# Fitting a minibinder to ribosomal RNA large subunit methyltransferase H

The starting design is a helical minibinder of 67 residues that lays its third helix against ribosomal RNA large subunit methyltransferase H from Actinomycetota. All structures and changes in binding described here come from computation, not from experiment.

Target sequence: MAARVDLLAVGSLHRDLSPAARHYLDLLRPLMTVRVREIKEVSLRGRAEAEVLREEGRRLLAAWPQAPVVFALAADGEALDSETFAKRLQLAFERGGAGFVIGGSLGMAADVRARASDVLSLSAFTLPHQLARVVLLEQLFRAGKILRGEPYHH

Starting design: SFFSEIKDPLLRKLLSNLADLASQGKFADADAAIEKESKKFPTEAKRKAFVQAGRILVNSYRPQKAQ

Structure prediction before any mutation:
Amino acid sequence: MAARVDLLAVGSLHRDLSPAARHYLDLLRPLMTVRVREIKEVSLRGRAEAEVLREEGRRLLAAWPQAPVVFALAADGEALDSETFAKRLQLAFERGGAGFVIGGSLGMAADVRARASDVLSLSAFTLPHQLARVVLLEQLFRAGKILRGEPYHH
Amino acid sequence: SFFSEIKDPLLRKLLSNLADLASQGKFADADAAIEKESKKFPTEAKRKAFVQAGRILVNSYRPQKAQ
Repeated sequence: MAARVDLLAVGSLHRDLSPAARHYLDLLRPLMTVRVREIKEVSLRGRAEAEVLREEGRRLLAAWPQAPVVFALAADGEALDSETFAKRLQLAFERGGAGFVIGGSLGMAADVRARASDVLSLSAFTLPHQLARVVLLEQLFRAGKILRGEPYHH
Repeated sequence: SFFSEIKDPLLRKLLSNLADLASQGKFADADAAIEKESKKFPTEAKRKAFVQAGRILVNSYRPQKAQ
């Protein structure tokens, strides 16, 4: 049975990052099933930041992954090394799959974070949300190799 | 540019420079800069995070991706 990941993210990738995302999605194919869903980002033009966060939050909640365990990614989340991340992913797979939610340029609203099973950090930096998506895909690939007992060396 | 979302000014500058090198096909220079410039960060956690983000960014420009 293939492991299942549902990735929900705000916005489409910048064209400079699309090849990297495609590369890791290709590498992930034999390790897990990854489905990516994008919600449309809300423009900051003529809007307060709180309004953008609230509306993107509504869109994220409306499209929420059906997986039994859903992780939100945020810079202030729980920092995990690759081995610990792989174990958390395995536990989620044992329960029927994992979801990941990445907010927009302003992050995500508090009610979105509260809906998640856990809030994780995959970097010591606050990364742009588009780069964070590619970092997640790379970390999922590393976790998939760890779970199969394969060395990661690329 | 999504680099404007990077709040850490050193990270923003260094990742932008790596993207410039990689977009010109200067991959050896970019790889060397990742290692050299990582030493500017004060913690191991930040150094590792920079190296990871830098490698991902530079590799997005390579015509062939190594496994």

Along the binder's helix 3, Gln52 hydrogen-bonds to target Glu138, Ile56 rests on target Val134, Val135 and Glu138, and Ser60 and Tyr61 hydrogen-bond to target Asp16. Binder residues Asp8, Leu11, Phe41, Lys46 and Ala49 gather around target Phe125, while the binder's opening loop lies across target Pro128.

## Helix 3 and the surroundings of target Phe125

What happens if binder Gln52 goes to Asn and Ile56 to Phe, changing both the hydrogen-bond partner of target Glu138 and the side chain on target Val134 and Val135?

Result: This variant is expected to be a much weaker binder, and it has no reliable placement on the target. Asn may be too short or Phe too bulky, but their effects cannot be separated.

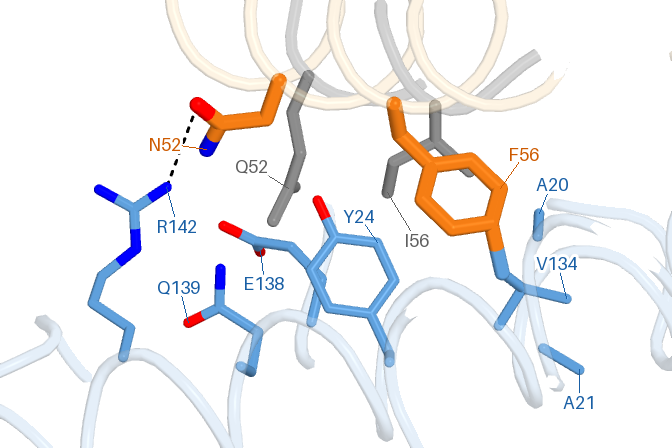
Gln52 to Asn and Ile56 to Phe near target Tyr24, Val134 and Glu138, with old side chains gray, new ones orange and target residues blue. Only one of the repeated predictions is pictured each time, with dashes for its possible hydrogen bonds; a bond that most other predictions lack is treated as absent in the text.

Binder Ala49, in helix 3, sits against target Ala124 and Phe125. How does Ala49 to Ile fare?

Result: The substitution is expected to hurt. The binding arrangement becomes uncertain, perhaps because a larger side chain crowds the target loop.

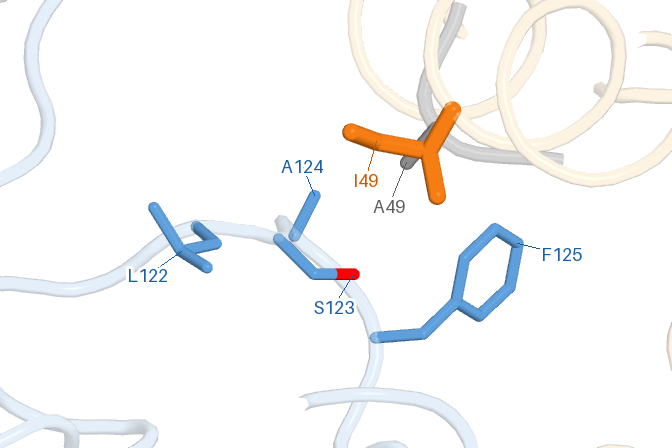
Ala49 to Ile beside target Ala124 and Phe125.

What does Ile56 to Trp do alone, where the binder meets target Val134, Val135 and Glu138?

Result: A much weaker binder is expected, with no dependable pose. Trp is hydrophobic too, but its broad, rigid rings probably fit poorly where compact Ile sits.

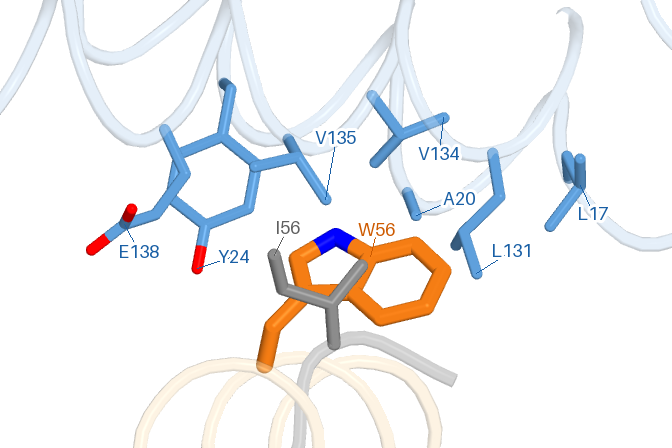
Ile56 to Trp among target Tyr24, Val134, Val135 and Glu138.

In helix 1, binder Leu11 leans on target Phe125. What follows from Leu11 to Asn?

Result: The variant is expected to be a weaker binder. Asn still touches Phe125 and binder Phe50 joins it, but binder Asp8 and Lys46 lose the ring. A polar amide is likely a poorer partner for it than Leu.

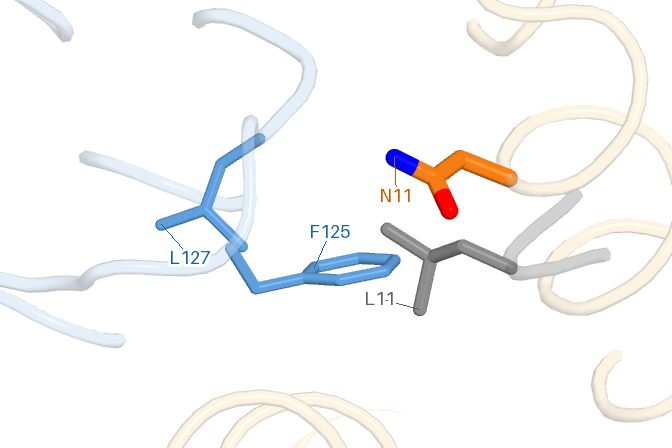
Leu11 to Asn with target Phe125 and Leu127.

Binder Asp8 also touches target Phe125, from the opening loop. Does Asp8 to Met help or hurt?

Result: It is expected to hurt. No trustworthy pose emerges, so contacts cannot explain the loss. Asp often stabilizes the start of a helix, a role it may play here.

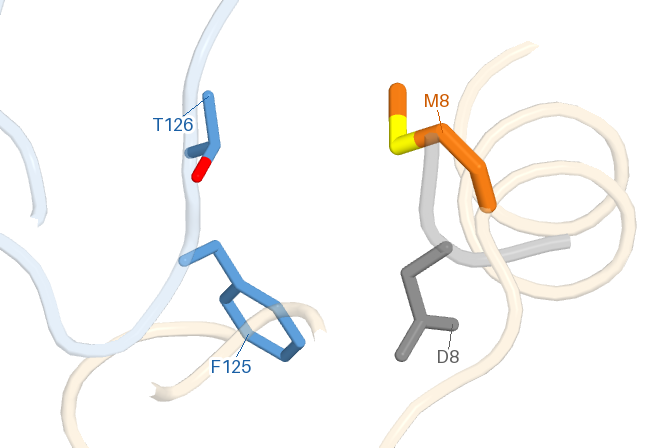
Asp8 to Met, laid onto the earlier design's pose, near target Phe125 and Thr126.

What if binder Gln52, the hydrogen-bond partner of target Glu138, goes to Lys?

Result: A weaker binder is expected. Despite its positive charge, Lys only grazes Glu138 and Gln139, and binder Asp8 leaves target Phe125. The length and amide of Gln seem to suit this site better than an opposite charge.

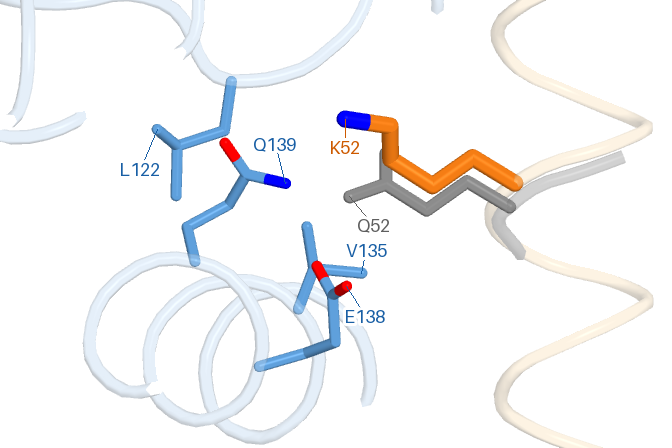
Gln52 to Lys near target Glu138 and Gln139.

Binder Ala53, in helix 3, just reaches target Leu131. What is the effect of Ala53 to Leu?

Result: This variant is expected to be a much stronger binder and becomes the best design so far. Leu nestles against target Phe125, Leu127 and Leu131, although binder Ile56 loses target Val134. It probably fills a hydrophobic hollow that Ala leaves empty. Leu53 is carried forward.

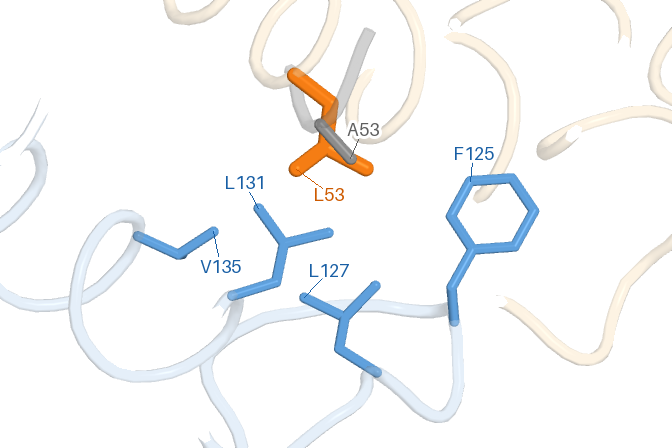
Ala53 to Leu with target Phe125, Leu127 and Leu131.

Binder Ala49 now touches target Phe125, and Ile56 touches target Tyr24, Val135 and Glu138. How do Ala49 to Gln and Ile56 to Met fare together?

Result: The pair is expected to hurt. Gln contacts target Ser123 and hydrogen-bonds to the backbone of Ala124 and Phe125, while Met trades Val135 for Val134. Binder Leu53 loses Phe125. The added hydrogen bonds may not repay the disturbed packing, though neither substitution can be singled out.

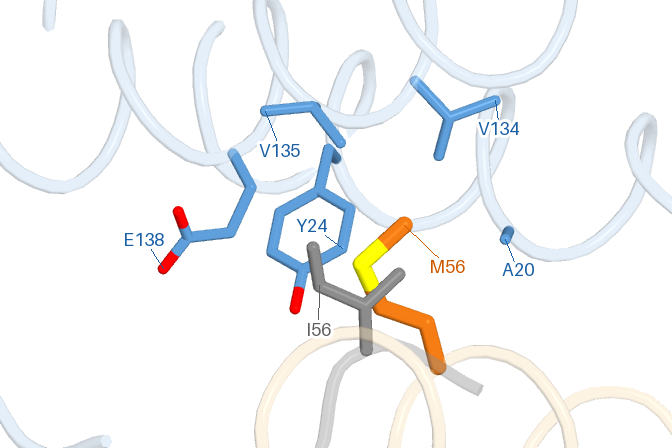
Ile56 to Met among target Tyr24, Val134, Val135 and Glu138.

## The target helix around His23 and Tyr24

Farther along helix 3, binder Asn59 brushes target Tyr24, and binder Gln64 hydrogen-bonds to target His23. What comes of Asn59 to Leu with Gln64 to Lys?

Result: Together they are expected to help, and both join the best design so far. Leu lies against target Ala20, His23 and Tyr24, while Lys only skims target Arg22. Binder Ser60 gains hydrogen bonds to the backbone of target Asp16 and Ala20. The new nonpolar packing is a plausible cause, but Leu59 is not tested alone.

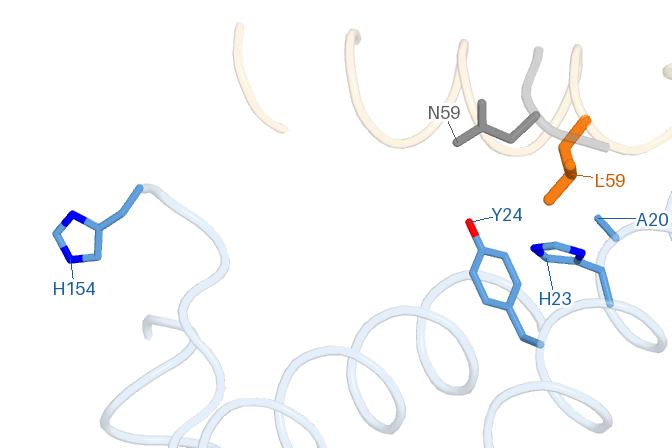
Asn59 to Leu beside target Ala20, His23 and Tyr24.

## The binder's loops and the central patch

Binder Phe41, in a loop, rests on target Phe125, which binder Phe50 in helix 3 touches only lightly. What do Phe41 to Tyr and Phe50 to Val do?

Result: The variant is expected to be a weaker binder. Both new residues contact Phe125, but binder Leu53 loses it and Ile56 loses target Glu138. Reshaping this cluster may shift helix 3.

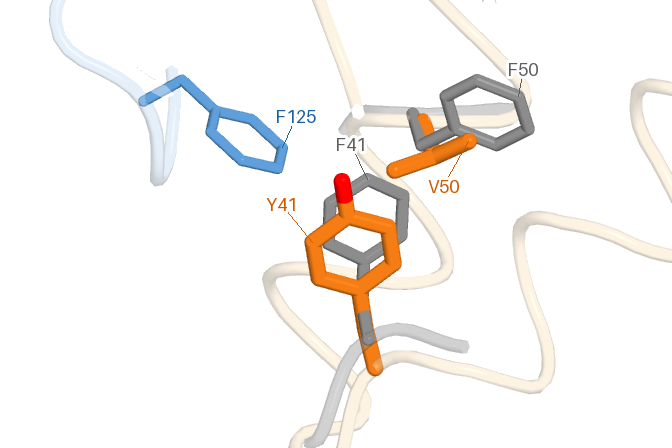
Phe41 to Tyr and Phe50 to Val around target Phe125.

In the opening loop, binder Phe2 covers target His14 and Leu17. What about Phe2 to Thr?

Result: This substitution is expected to hurt. Thr makes only glancing contact there, probably because it is too small to cover the same surface. Elsewhere, binder Gln52 picks up target Val135 and Ile56 loses target Glu138.

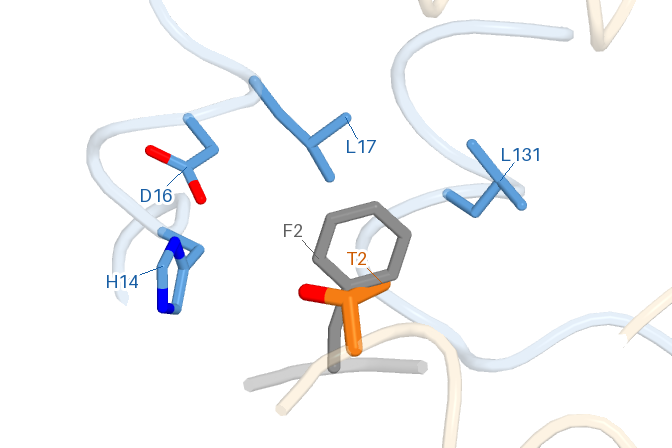
Phe2 to Thr near target His14 and Leu17.

Binder Ile56 lies on target Tyr24, Val134, Val135 and Glu138, and binder Tyr61 hydrogen-bonds to target Asp16. What happens with Ile56 to Lys and Tyr61 to Phe?

Result: A much weaker binder is expected. Lys forms a salt bridge with Glu138, but binder Gln52 loses its hydrogen bond to that residue. Phe still touches Asp16 but has no hydroxyl to bond with it. Both the lost hydrogen bonds and a charge placed beside the valines may contribute.

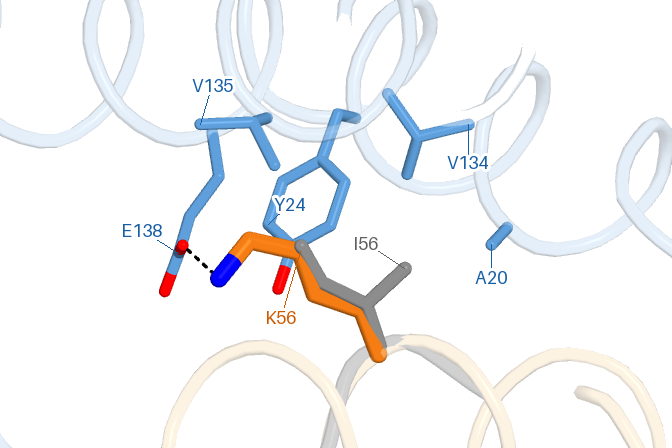
Ile56 to Lys with target Val134, Val135 and Glu138.

Binder Glu5 meets target Pro128 from the opening loop, and binder Leu15 in helix 1 grazes target Leu131. How do Glu5 to Leu and Leu15 to Ser turn out?

Result: They are expected to hurt. Leu5 keeps the Pro128 contact, Ser15 has no lasting target contact, and binder Phe50 settles on target Phe125. These small shifts explain little; Leu15 may support the binder's own fold.

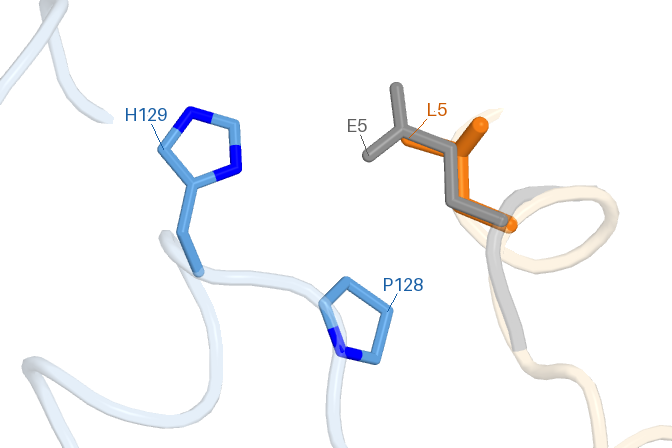
Glu5 to Leu beside target Pro128 and His129.

What if binder Phe41, on target Phe125, and binder Lys64, just within reach of target Arg22, both go to Leu?

Result: This variant is expected to be a weaker binder. Leu41 still meets Phe125, while Leu64 makes no consistent contact. Losing an aromatic pairing could matter, but the contacts do not settle the cause.

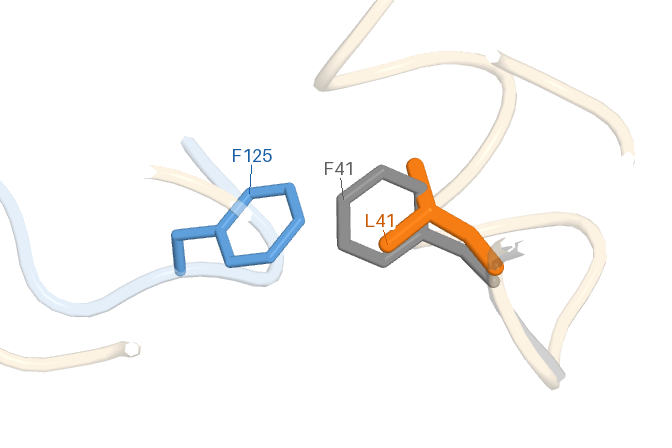
Phe41 to Leu next to target Phe125.

## The C-terminal stretch and helix 2

Binder Pro63, late in helix 3, has no stable contact with the target. What does Pro63 to Leu do?

Result: It is expected to help, and Leu63 enters the best design so far. Leu reaches target Pro19 and His23, and binder Lys64 now forms a salt bridge with target Asp16, though close to the like charge of Arg15. Binder Leu53 loses target Phe125, and Leu59 loses target Ala20. The gain may reflect both new packing and a more regular helix without Pro.

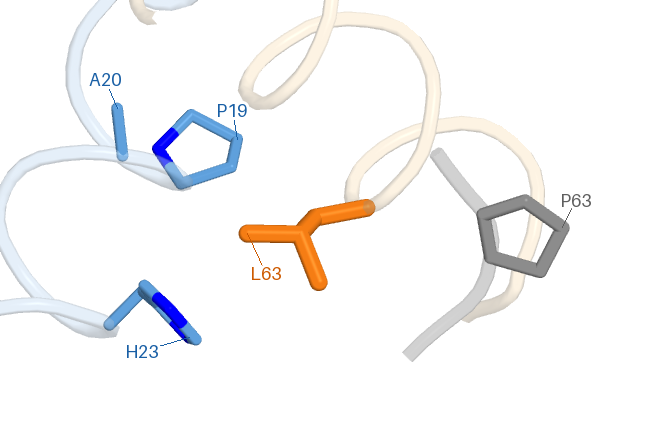
Pro63 to Leu with target Pro19, Ala20 and His23.

Binder Lys64 sits by target Arg15 and Asp16, while Gln67 in the binder's tail has no regular partner. What follows from Lys64 to Gln and Gln67 to Arg?

Result: Binding is expected to stay about the same, and neither is kept. Gln64 hydrogen-bonds to Asp16 and the backbone of Arg15, while Arg67 approaches the like charge of target Arg22. One set of polar contacts may simply replace another.

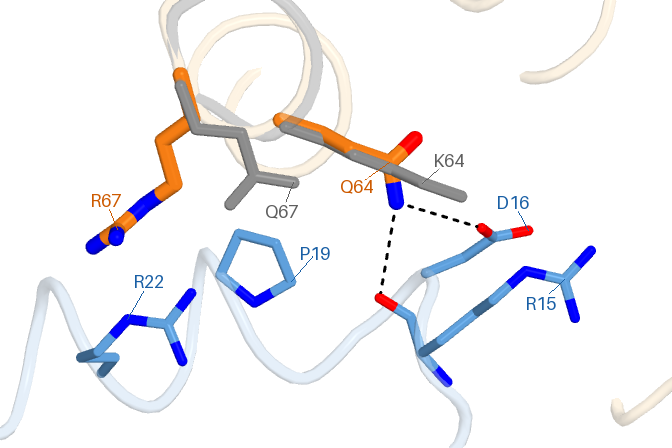
Lys64 to Gln and Gln67 to Arg near target Arg15, Asp16 and Arg22.

Neither binder Glu35 in helix 2 nor Lys65 in helix 3 stays in touch with the target. How do Glu35 to Gln and Lys65 to His fare?

Result: Little change in binding is expected, and the pair is set aside. Neither new residue engages the target, which probably explains why.

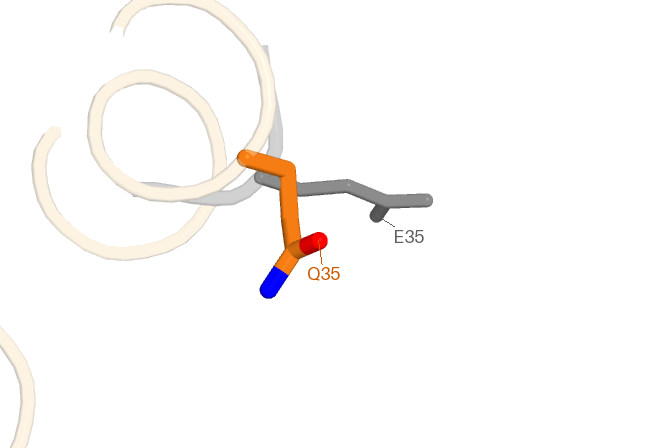
Glu35 to Gln, with no target residue close enough to draw.

Binder Ala28, in helix 2, also lacks a lasting target contact. What is the effect of Ala28 to Asp?

Result: The variant is expected to bind about as well as the best design so far and is not adopted. Asp likewise stays off the target, its charge presumably facing water.

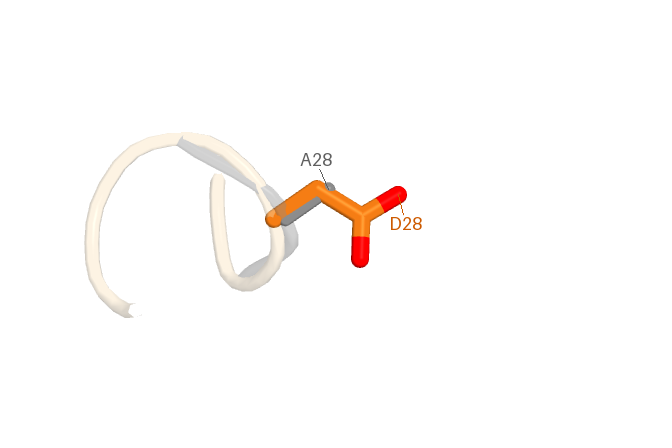
Ala28 to Asp, with no target residue near enough to show.

## The whole interface

The best design overall carries Ala53 to Leu, Asn59 to Leu, Pro63 to Leu and Gln64 to Lys. It is expected to be a much stronger binder than the starting design, and its interface is modelled with confidence.

Final design: SFFSEIKDPLLRKLLSNLADLASQGKFADADAAIEKESKKFPTEAKRKAFVQLGRILVLSYRLKKAQ

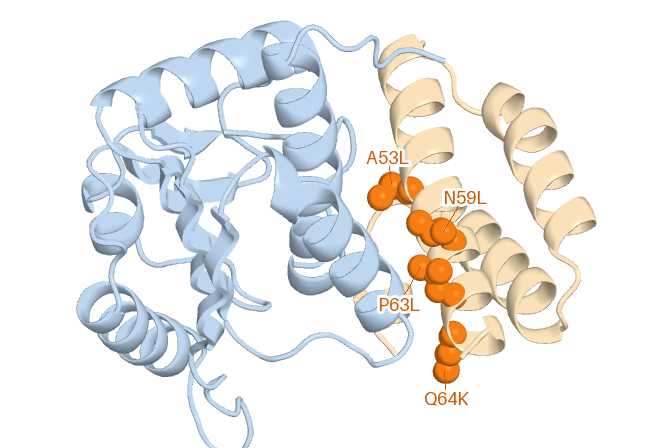
The final complex, with the target pale blue, the binder pale orange and the side chains that differ from the start as orange spheres.

The predictions favor an aliphatic stripe along the binder's helix 3: Leu53 against target Leu127 and Leu131, Ile56 on Val134 and Val135, Leu59 on His23 and Tyr24, and Leu63 on Pro19 and His23. Single substitutions support Leu53 and Leu63, whereas Leu59 shares its evidence with Lys64. Beside this stripe, they favor keeping the neutral hydrogen-bond donors: binder Gln52 for target Glu138 and, less certainly, Ser60 and Tyr61 for target Asp16. Binder position 64 appears to accept Lys or Gln.

Around target Phe125, the predictions favor a binder with small Ala49, nonpolar Leu11, Asp8 and probably aromatic Phe41, along with Phe2 over target His14 and Leu17. They argue against large rings and probably charge at binder position 56, extra bulk at 49, Lys at 52, and small polar residues at 2 and 11. A new salt bridge or hydrogen bond is no guarantee of better predicted binding when existing contacts are lost along the way.